Nanobody mutations against a Streptomyces RidA family protein

Target sequence: MSDEVRKISSGAPWEERFGYSRAVELPNGLVLVAGCTSTVNGRIDEGGPYEQAVTAFGVAVEALESLGLGREDVVRTRMYITHARDVDDVGRAHKELFDDVRPAATMLIVSGFVDPSLVVEVEVEAYRRTAAGS

Starting nanobody: QVQLVESGGGLVQPGRSLRLSCAASGYKFRLYRHAWYRQAPGKQRELVASISMTGNTNYADSVKGRFTISRDNGKNTVYLQMNSLKPEDTAVYYCNVPREKYWGQGTQVTVSS

Predicted complex (target, then binder):
């Protein structure tokens, strides 16, 4: 009863089809955000790896904002890319967004994503601070 | 240096429209949420609308359906389209980056019958 996990839906069809949430918040304040891409309202941002990374992280941050959190609360990032040559572009997006936050980060090269026009997917984890106020 | 410069205010009759612009410089515009606030004489500054990095918007109840916030990342500019203006919308309108506390100097909107 009192150990509620809060769940956030973005309305994406995949959430209903495969039974997952955009984000969940655990009672201890840990927030897990599902993988985000540059898909916004059913449309894929067809920009290059930097632009896709900015948009993907933006989607993740918006999920946090719906819980009253923000970029500053991110403690872990994972970046999945399809091409090693894109490391610097995606890393630059990450640094611009999080240089003042410095989450634990992972970047991996994967064989691909569901839609072949996607070259980046990201995950974030955040933590709700009880007394920070800012 | 961070600058937010509002423009597009003026005196208009009720029922008419205005479009405010906020030209931004000195920071990485596309990485921030932006907002419009307003302050009428003798009142506290209030949120009018905000727009996220990905374009998601929020509005004060008093302006829903009449105002539209938008952004152009290529021009580093935030807009507020204000339709069906009412005398109650009379205020100084400020462009703002909420989490960084950057503010413009404001532009006056006066709606007078």
């Amino acid at each position: 009863m009192s150990d509620e996990v809060r769940k956030i839906s973005s309305g994406a069809p995949w959430e209903e089809r495969f039974g997952y949430s955009r984000a969940v918040e655990l009672p201890n304040g840990l927030v897990l955000v599902a993988g985000c891409t540059s898909t916004v309202n059913g449309r894929i941002d067809e920009g290059g790896p930097y632009e896709q990374a900015v948009t993907a992280f933006g989607v993740a941050v918006e999920a946090l904002e719906s819980l009253g959190l923000g970029r500053e609360d991110v403690v872990r990032t994972r970046m999945y890319i399809t091409h090693a040559r894109d490391v610097d572009d995606v890393g630059r997006a990450h640094k611009e967004l999080f240089d003042d936050v410095r989450p634990a980060a992972t970047m991996l090269i994967v064989s691909g994503f569901v839609d072949p026009s996607l070259v980046v997917e990201v995950e974030v984890e955040a933590y709700r601070r009880t007394a920070a106020g800012s | 240096q961070v600058q937010l410069v509002e423009s597009g205010g003026g005196l208009v009759q009720p029922g008419r429209s205005l479009r405010l612009s906020c030209a931004a410089s000195g920071y990485k515009f596309r990485l921030y949420r932006h907002a419009w606030y307003r302050q009428a004489p003798g009142k506290q500054r209030e949120l009018v609308a905000s727009i996220s990095m990905t374009g998601n918007t929020n509005y004060a109840d008093s302006v829903k359906g009449r105002f539209t916030i938008s952004r152009d990342n290529g021009k580093n500019t935030v807009y507020l389209q204000m339709n069906s203006l009412k005398p109650e919308d009379t205020a100084v309108y400020y462009c703002n980056v909420p989490r960084e506390k950057y503010w413009g100097q404001g532009t006056q909107v006066t709606v007078s019958s």

The site was largely helical, with a hydrophobic patch (target Val54, Gly58, Val59 and Leu97) bordered by target Glu62, Glu65, Arg71, Glu72 and Glu96. All structures and binding effects here were predicted, not measured. Numbering runs sequentially along each chain, without an antibody scheme. Mutations are always in the nanobody.

Glu100→Lys changed a CDR3 residue that only grazed target Arg71. Relative to the starting design, it was predicted to favor complex formation, and it was kept. The lysine made no lasting contact with the target, so removing a negative charge near an acidic surface may have been what helped.

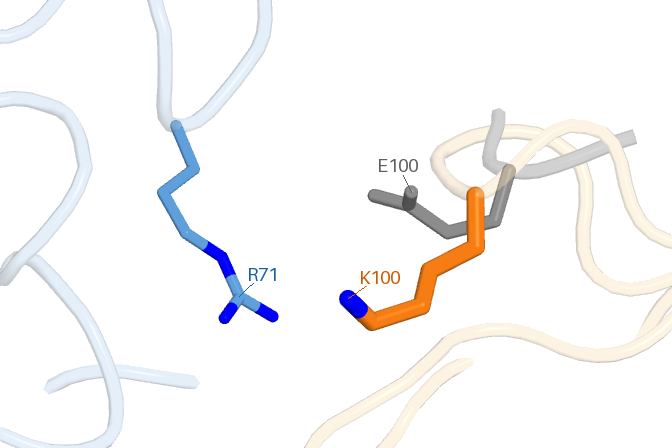
Glu100→Lys beside target Arg71, with the old side chain gray, the new one orange and target residues blue. Here and below, any dashes link polar atoms that lie close in one sampled model; the description keeps to bonds found in a majority of the models.

Lys28→Ile/Leu31→Tyr/Arg99→Lys altered CDR1 and CDR3. Lys28 had paired with target Glu96, Leu31 had rested on target Val54, Glu96 and Leu97, and Arg99 had formed salt bridges with target Glu72 and Asp100. Predicted binding dropped sharply. The bridges to Glu96 and Asp100 disappeared, as did a backbone hydrogen bond from position 31 to target Arg71. Lost charge pairing was a plausible cause, though no single mutation could be blamed.

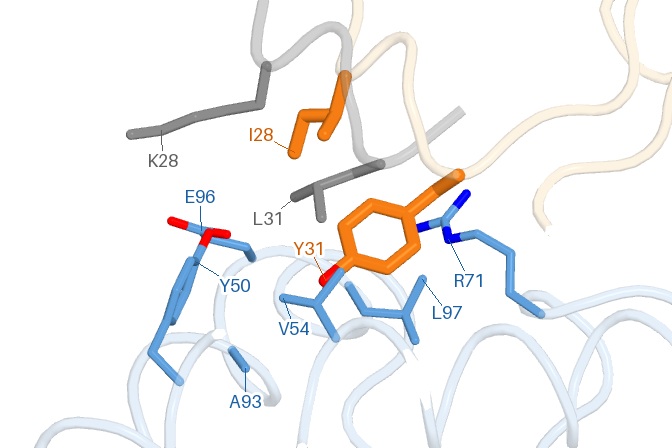
Leu31→Tyr and Lys28→Ile with target Val54, Glu96 and Leu97.

Tyr32→Lys/Arg33→Lys/Met53→Phe replaced a tyrosine brushing target Arg71, an arginine paired with target Glu65, and a CDR2 methionine lying on target Val54, Gly58 and Leu97. The model expected binding to fall steeply. No reliable bound arrangement emerged, leaving no contacts to explain why.

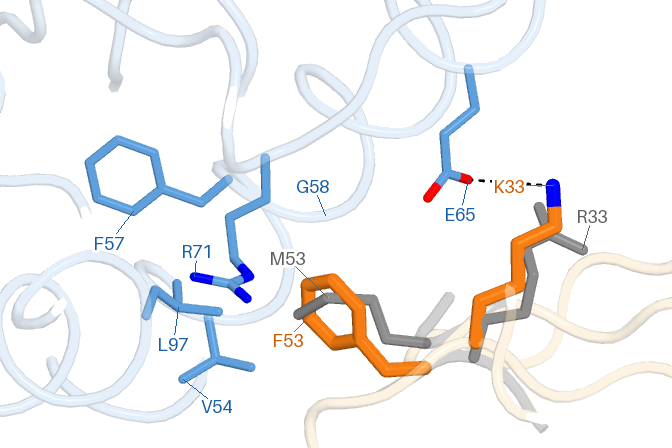
Met53→Phe and Arg33→Lys with target Val54, Gly58, Glu65 and Leu97.

Tyr32→Glu acted alone on the CDR1 residue that lightly touched target Arg71. The modelled variant engaged the target about as well as the best design so far and was not kept. The glutamate formed a salt bridge with Arg71, perhaps too exposed to water to add much.

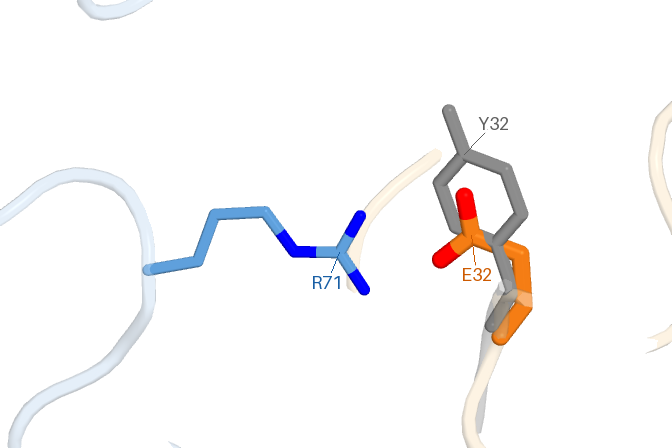
Tyr32→Glu beside target Arg71.

Asn56→Ser shortened a CDR2 residue that lay against target Glu62 and hydrogen-bonded to it. Predicted binding was probably indistinguishable from that of the best design so far, which remained unchanged. Serine preserved the hydrogen bond, and the lost packing apparently mattered little.

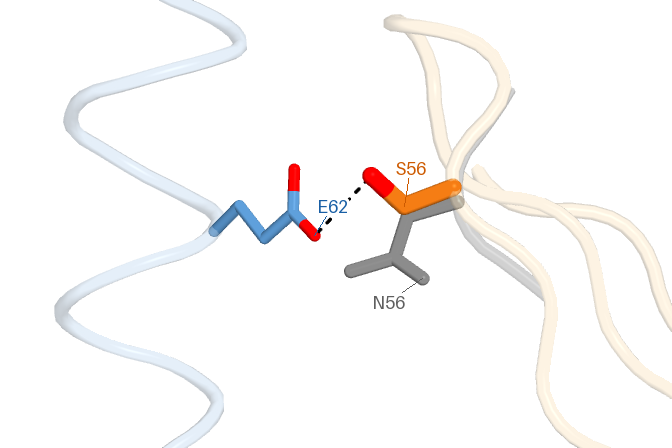
Asn56→Ser beside target Glu62.

Leu31→Phe/Thr54→Ile/Lys101→Gly touched all three loops. Leu31 had sat on target Val54, Glu96 and Leu97; Thr54 had covered target Gly58 and Val59 and hydrogen-bonded to target Glu62; Lys101 had no steady partner. The combination was predicted to favor complex formation and became the best design so far.

Ile54 gave up the hydrogen bond but extended its packing to target Val40 and Thr55, while Phe31 lay on Glu96 and Leu97. Nanobody Lys28 traded its salt bridge for a hydrogen bond to the Glu96 backbone, and nanobody Arg30 and Tyr32 gained hydrogen bonds to target Tyr50 and Arg71, respectively. Greater hydrophobic burial may have helped, but this variant could not apportion the credit.

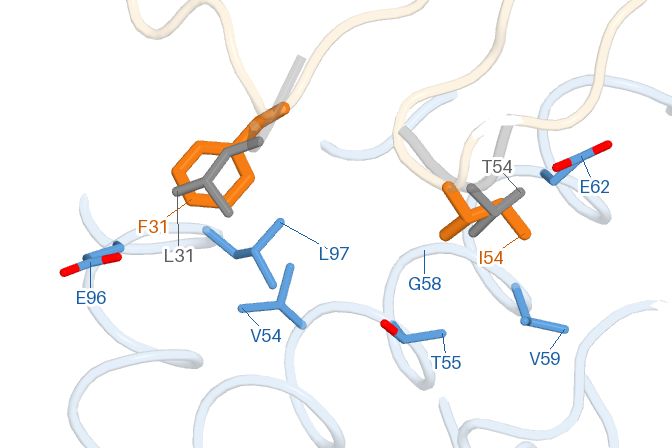
Thr54→Ile and Leu31→Phe with target Val54, Thr55, Gly58, Val59, Glu96 and Leu97.

Tyr32→Arg replaced the tyrosine now hydrogen-bonded to target Arg71. Computed binding stayed roughly level, and the tyrosine was retained. The arginine reached target Glu72 but also approached Arg71, so attraction and repulsion may have cancelled.

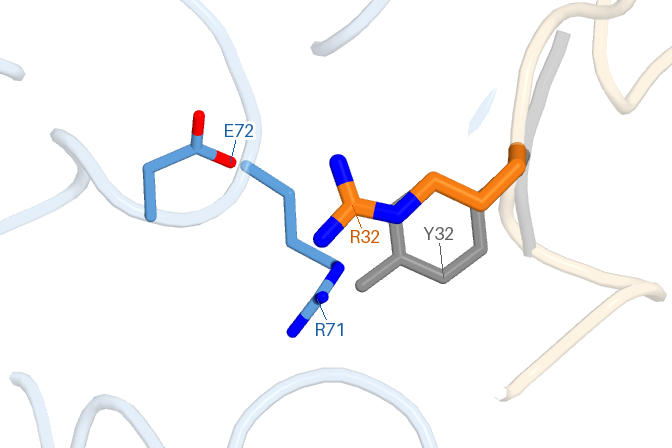
Tyr32→Arg with target Arg71 and Glu72.

Ile54→Gln put a polar side chain where isoleucine had covered target Val40, Thr55, Gly58 and Val59. The model expected binding to fall. Glutamine hydrogen-bonded to the Val59 backbone but left Val40 and Thr55, and nanobody Asn56 lost a hydrogen bond to target Asn41. The new bond apparently could not repay the lost nonpolar contact.

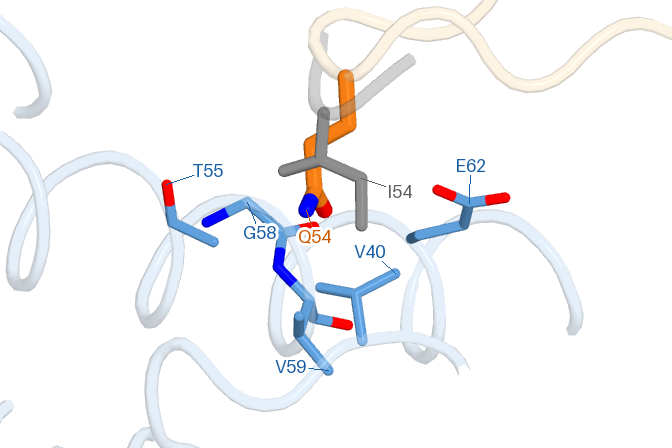
Ile54→Gln with target Val40, Thr55, Gly58 and Val59.

Asn56→Leu removed an amide that hydrogen-bonded to target Asn41 and Glu62. The target was predicted to be engaged about as well as before, and the mutation was not adopted. Leucine leaned on target Val40 and Glu62, perhaps offsetting the loss of those bonds and of one between nanobody Ser52 and Glu62.

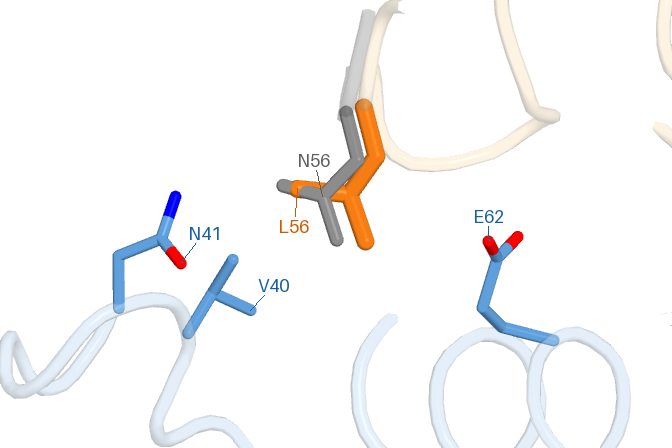
Asn56→Leu with target Val40, Asn41 and Glu62.

Tyr32→Met took away the hydroxyl that bonded to target Arg71. In the prediction it was probably indistinguishable from the best design so far, so it was set aside. Methionine only skimmed Arg71, nanobody Arg30 lost its bond to target Tyr50, and nanobody Lys100 came near Arg71. These polar contacts seemed to carry little weight here.

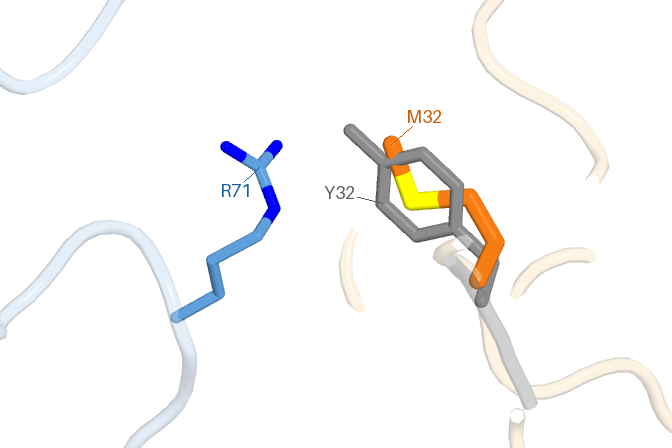
Tyr32→Met beside target Arg71.

Tyr32→Glu was tried again, now in the design carrying Phe31, Ile54 and Gly101, where the tyrosine hydrogen-bonded to target Arg71. It was predicted to favor complex formation and was carried forward. The glutamate again paired with Arg71, although nanobody Lys100 also came close to that like charge. The contacts did not explain why the same bridge helped only now; the intervening mutations may have positioned the loop better.

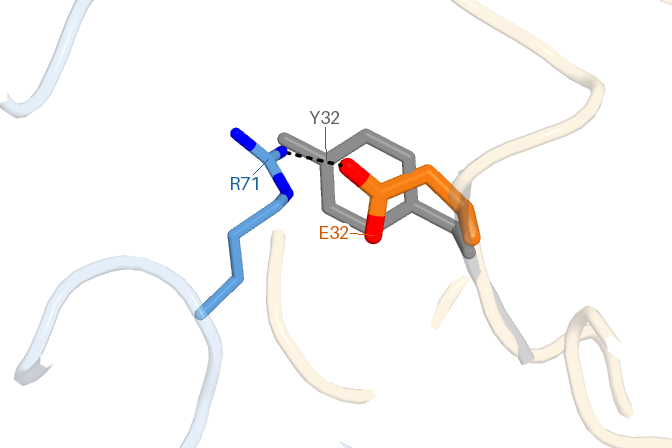
Tyr32→Glu beside target Arg71.

Ile54→Phe placed an aromatic ring at the position packed against target Val40, Thr55, Gly58 and Val59. Predicted binding dropped sharply. The model found no trustworthy placement for the nanobody, so any reason was a guess, but the ring may have been too bulky to sit against the helix.

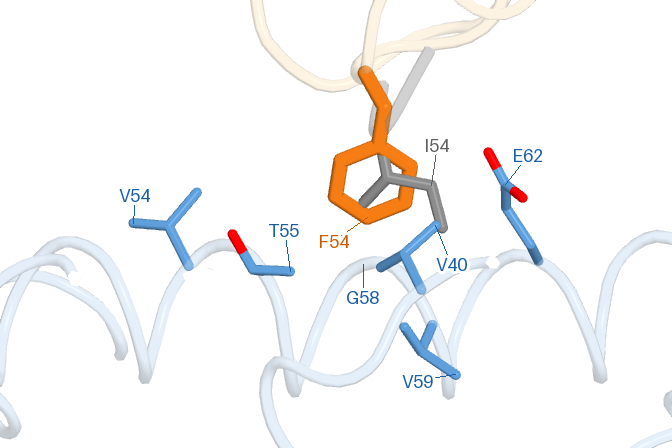
Ile54→Phe with target Val40, Thr55, Gly58 and Val59.

Phe31→Trp/Arg33→Lys/Arg99→Ser changed the ring now on target Val54, Glu96 and Leu97, along with both arginines that held salt bridges. Arg33 had paired with target Glu65; Arg99 had paired with target Glu72 and Asp73, packed on Leu69 and bonded to the Gly68 backbone. The model expected binding to fall steeply. Tryptophan kept the same partners, but Lys33 and Ser99 scarcely reached the target, and nanobody Met53 left Leu97. The broken salt bridges probably contributed, though their effects were not isolated.

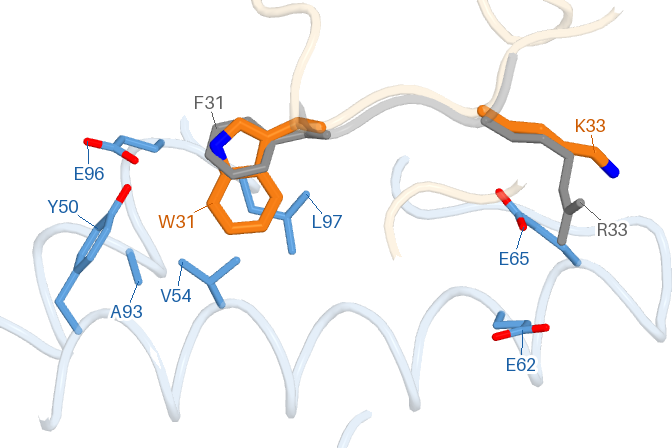
Phe31→Trp and Arg33→Lys with target Val54, Glu65, Glu96 and Leu97.

Phe31→Leu restored the original residue in place of the ring on target Val54, Glu96 and Leu97. The modelled variant engaged the target worse than the best design so far. Leucine reached only Leu97, suggesting that it underfilled the site and that phenylalanine had contributed to the earlier three-mutation gain.

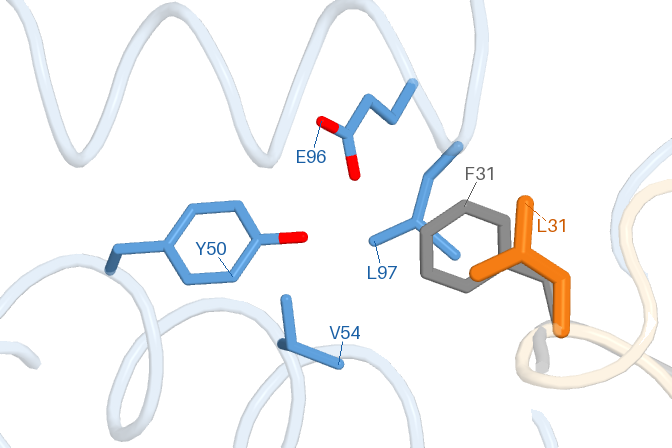
Phe31→Leu with target Val54, Glu96 and Leu97.

Ser52→Ile replaced a small CDR2 residue hydrogen-bonded to target Glu62. The variant was predicted to bind far more loosely. Isoleucine pressed against Glu62, nanobody Asn56 lost hold of that residue, and nanobody Phe31 slipped off target Val54. Since Asn56→Leu had shed the same hydrogen bonds harmlessly, crowding the carboxylate with a branched hydrophobe was the likelier problem.

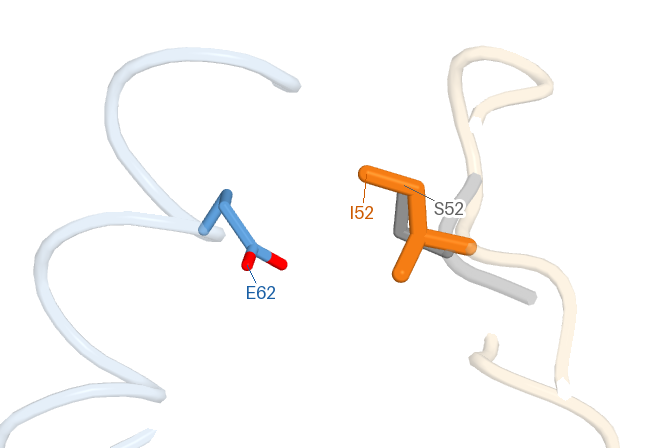
Ser52→Ile beside target Glu62.

Phe31→Trp, this time alone, enlarged the ring on target Val54, Glu96 and Leu97. It was predicted to disfavor complex formation. Tryptophan kept all three partners, but nanobody Ser52 lost its bond to target Glu62, hinting that the extra bulk shifted the fit. The loss was smaller than when both arginines were also mutated, which supported a role for at least one of them.

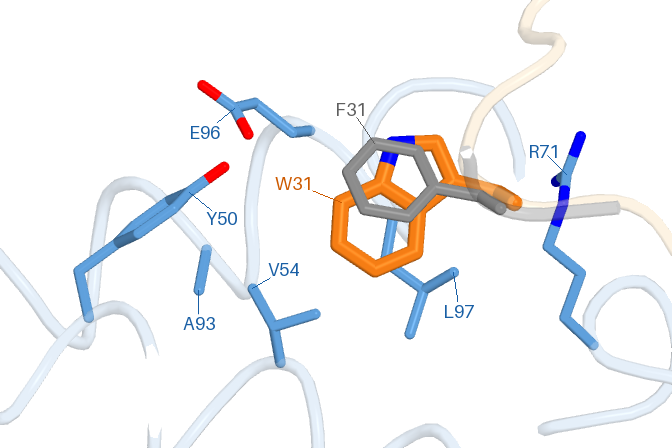
Phe31→Trp with target Val54, Glu96 and Leu97.

The best design overall carried Leu31→Phe/Tyr32→Glu/Thr54→Ile/Glu100→Lys/Lys101→Gly. It was predicted to bind far better than the starting nanobody, with a confidently modelled interface.

Final nanobody: QVQLVESGGGLVQPGRSLRLSCAASGYKFRFERHAWYRQAPGKQRELVASISMIGNTNYADSVKGRFTISRDNGKNTVYLQMNSLKPEDTAVYYCNVPRKGYWGQGTQVTVSS

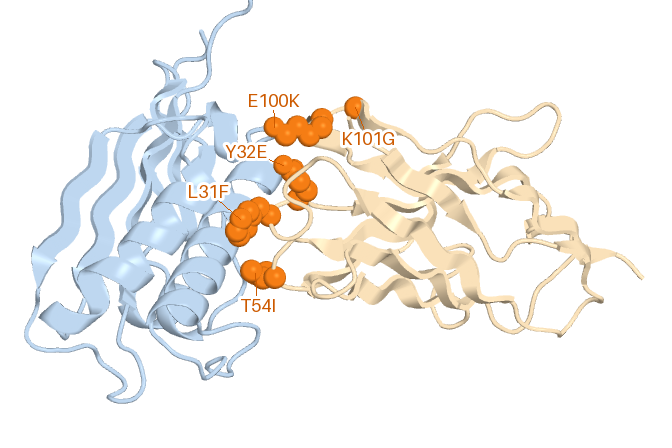
The whole final complex, with the target pale blue, the nanobody pale orange and side chains that differ from the start as orange spheres.

The predictions favored a closely fitted hydrophobic center on this target. Nanobody position 31 did best with phenylalanine over target Val54, Glu96 and Leu97, ahead of both leucine and tryptophan. Position 54 suited isoleucine over target Val40, Thr55, Gly58 and Val59, rather than glutamine or an aromatic ring. Between them, nanobody Met53 covered target Gly58 and Leu97.

Around that center, the predictions favored complementary charges: nanobody Arg33 facing target Glu65, Arg99 facing target Glu72 and Asp73, and Glu32 facing target Arg71. The arginines were changed only in combinations, while the glutamate helped only in the later background. Lysine was preferred to glutamate at nanobody position 100, and position 56 tolerated both serine and leucine. The changes to avoid were extra bulk at nanobody positions 31 and 54, a branched hydrophobe in place of Ser52 beside target Glu62, and probably any shortening of the two arginines.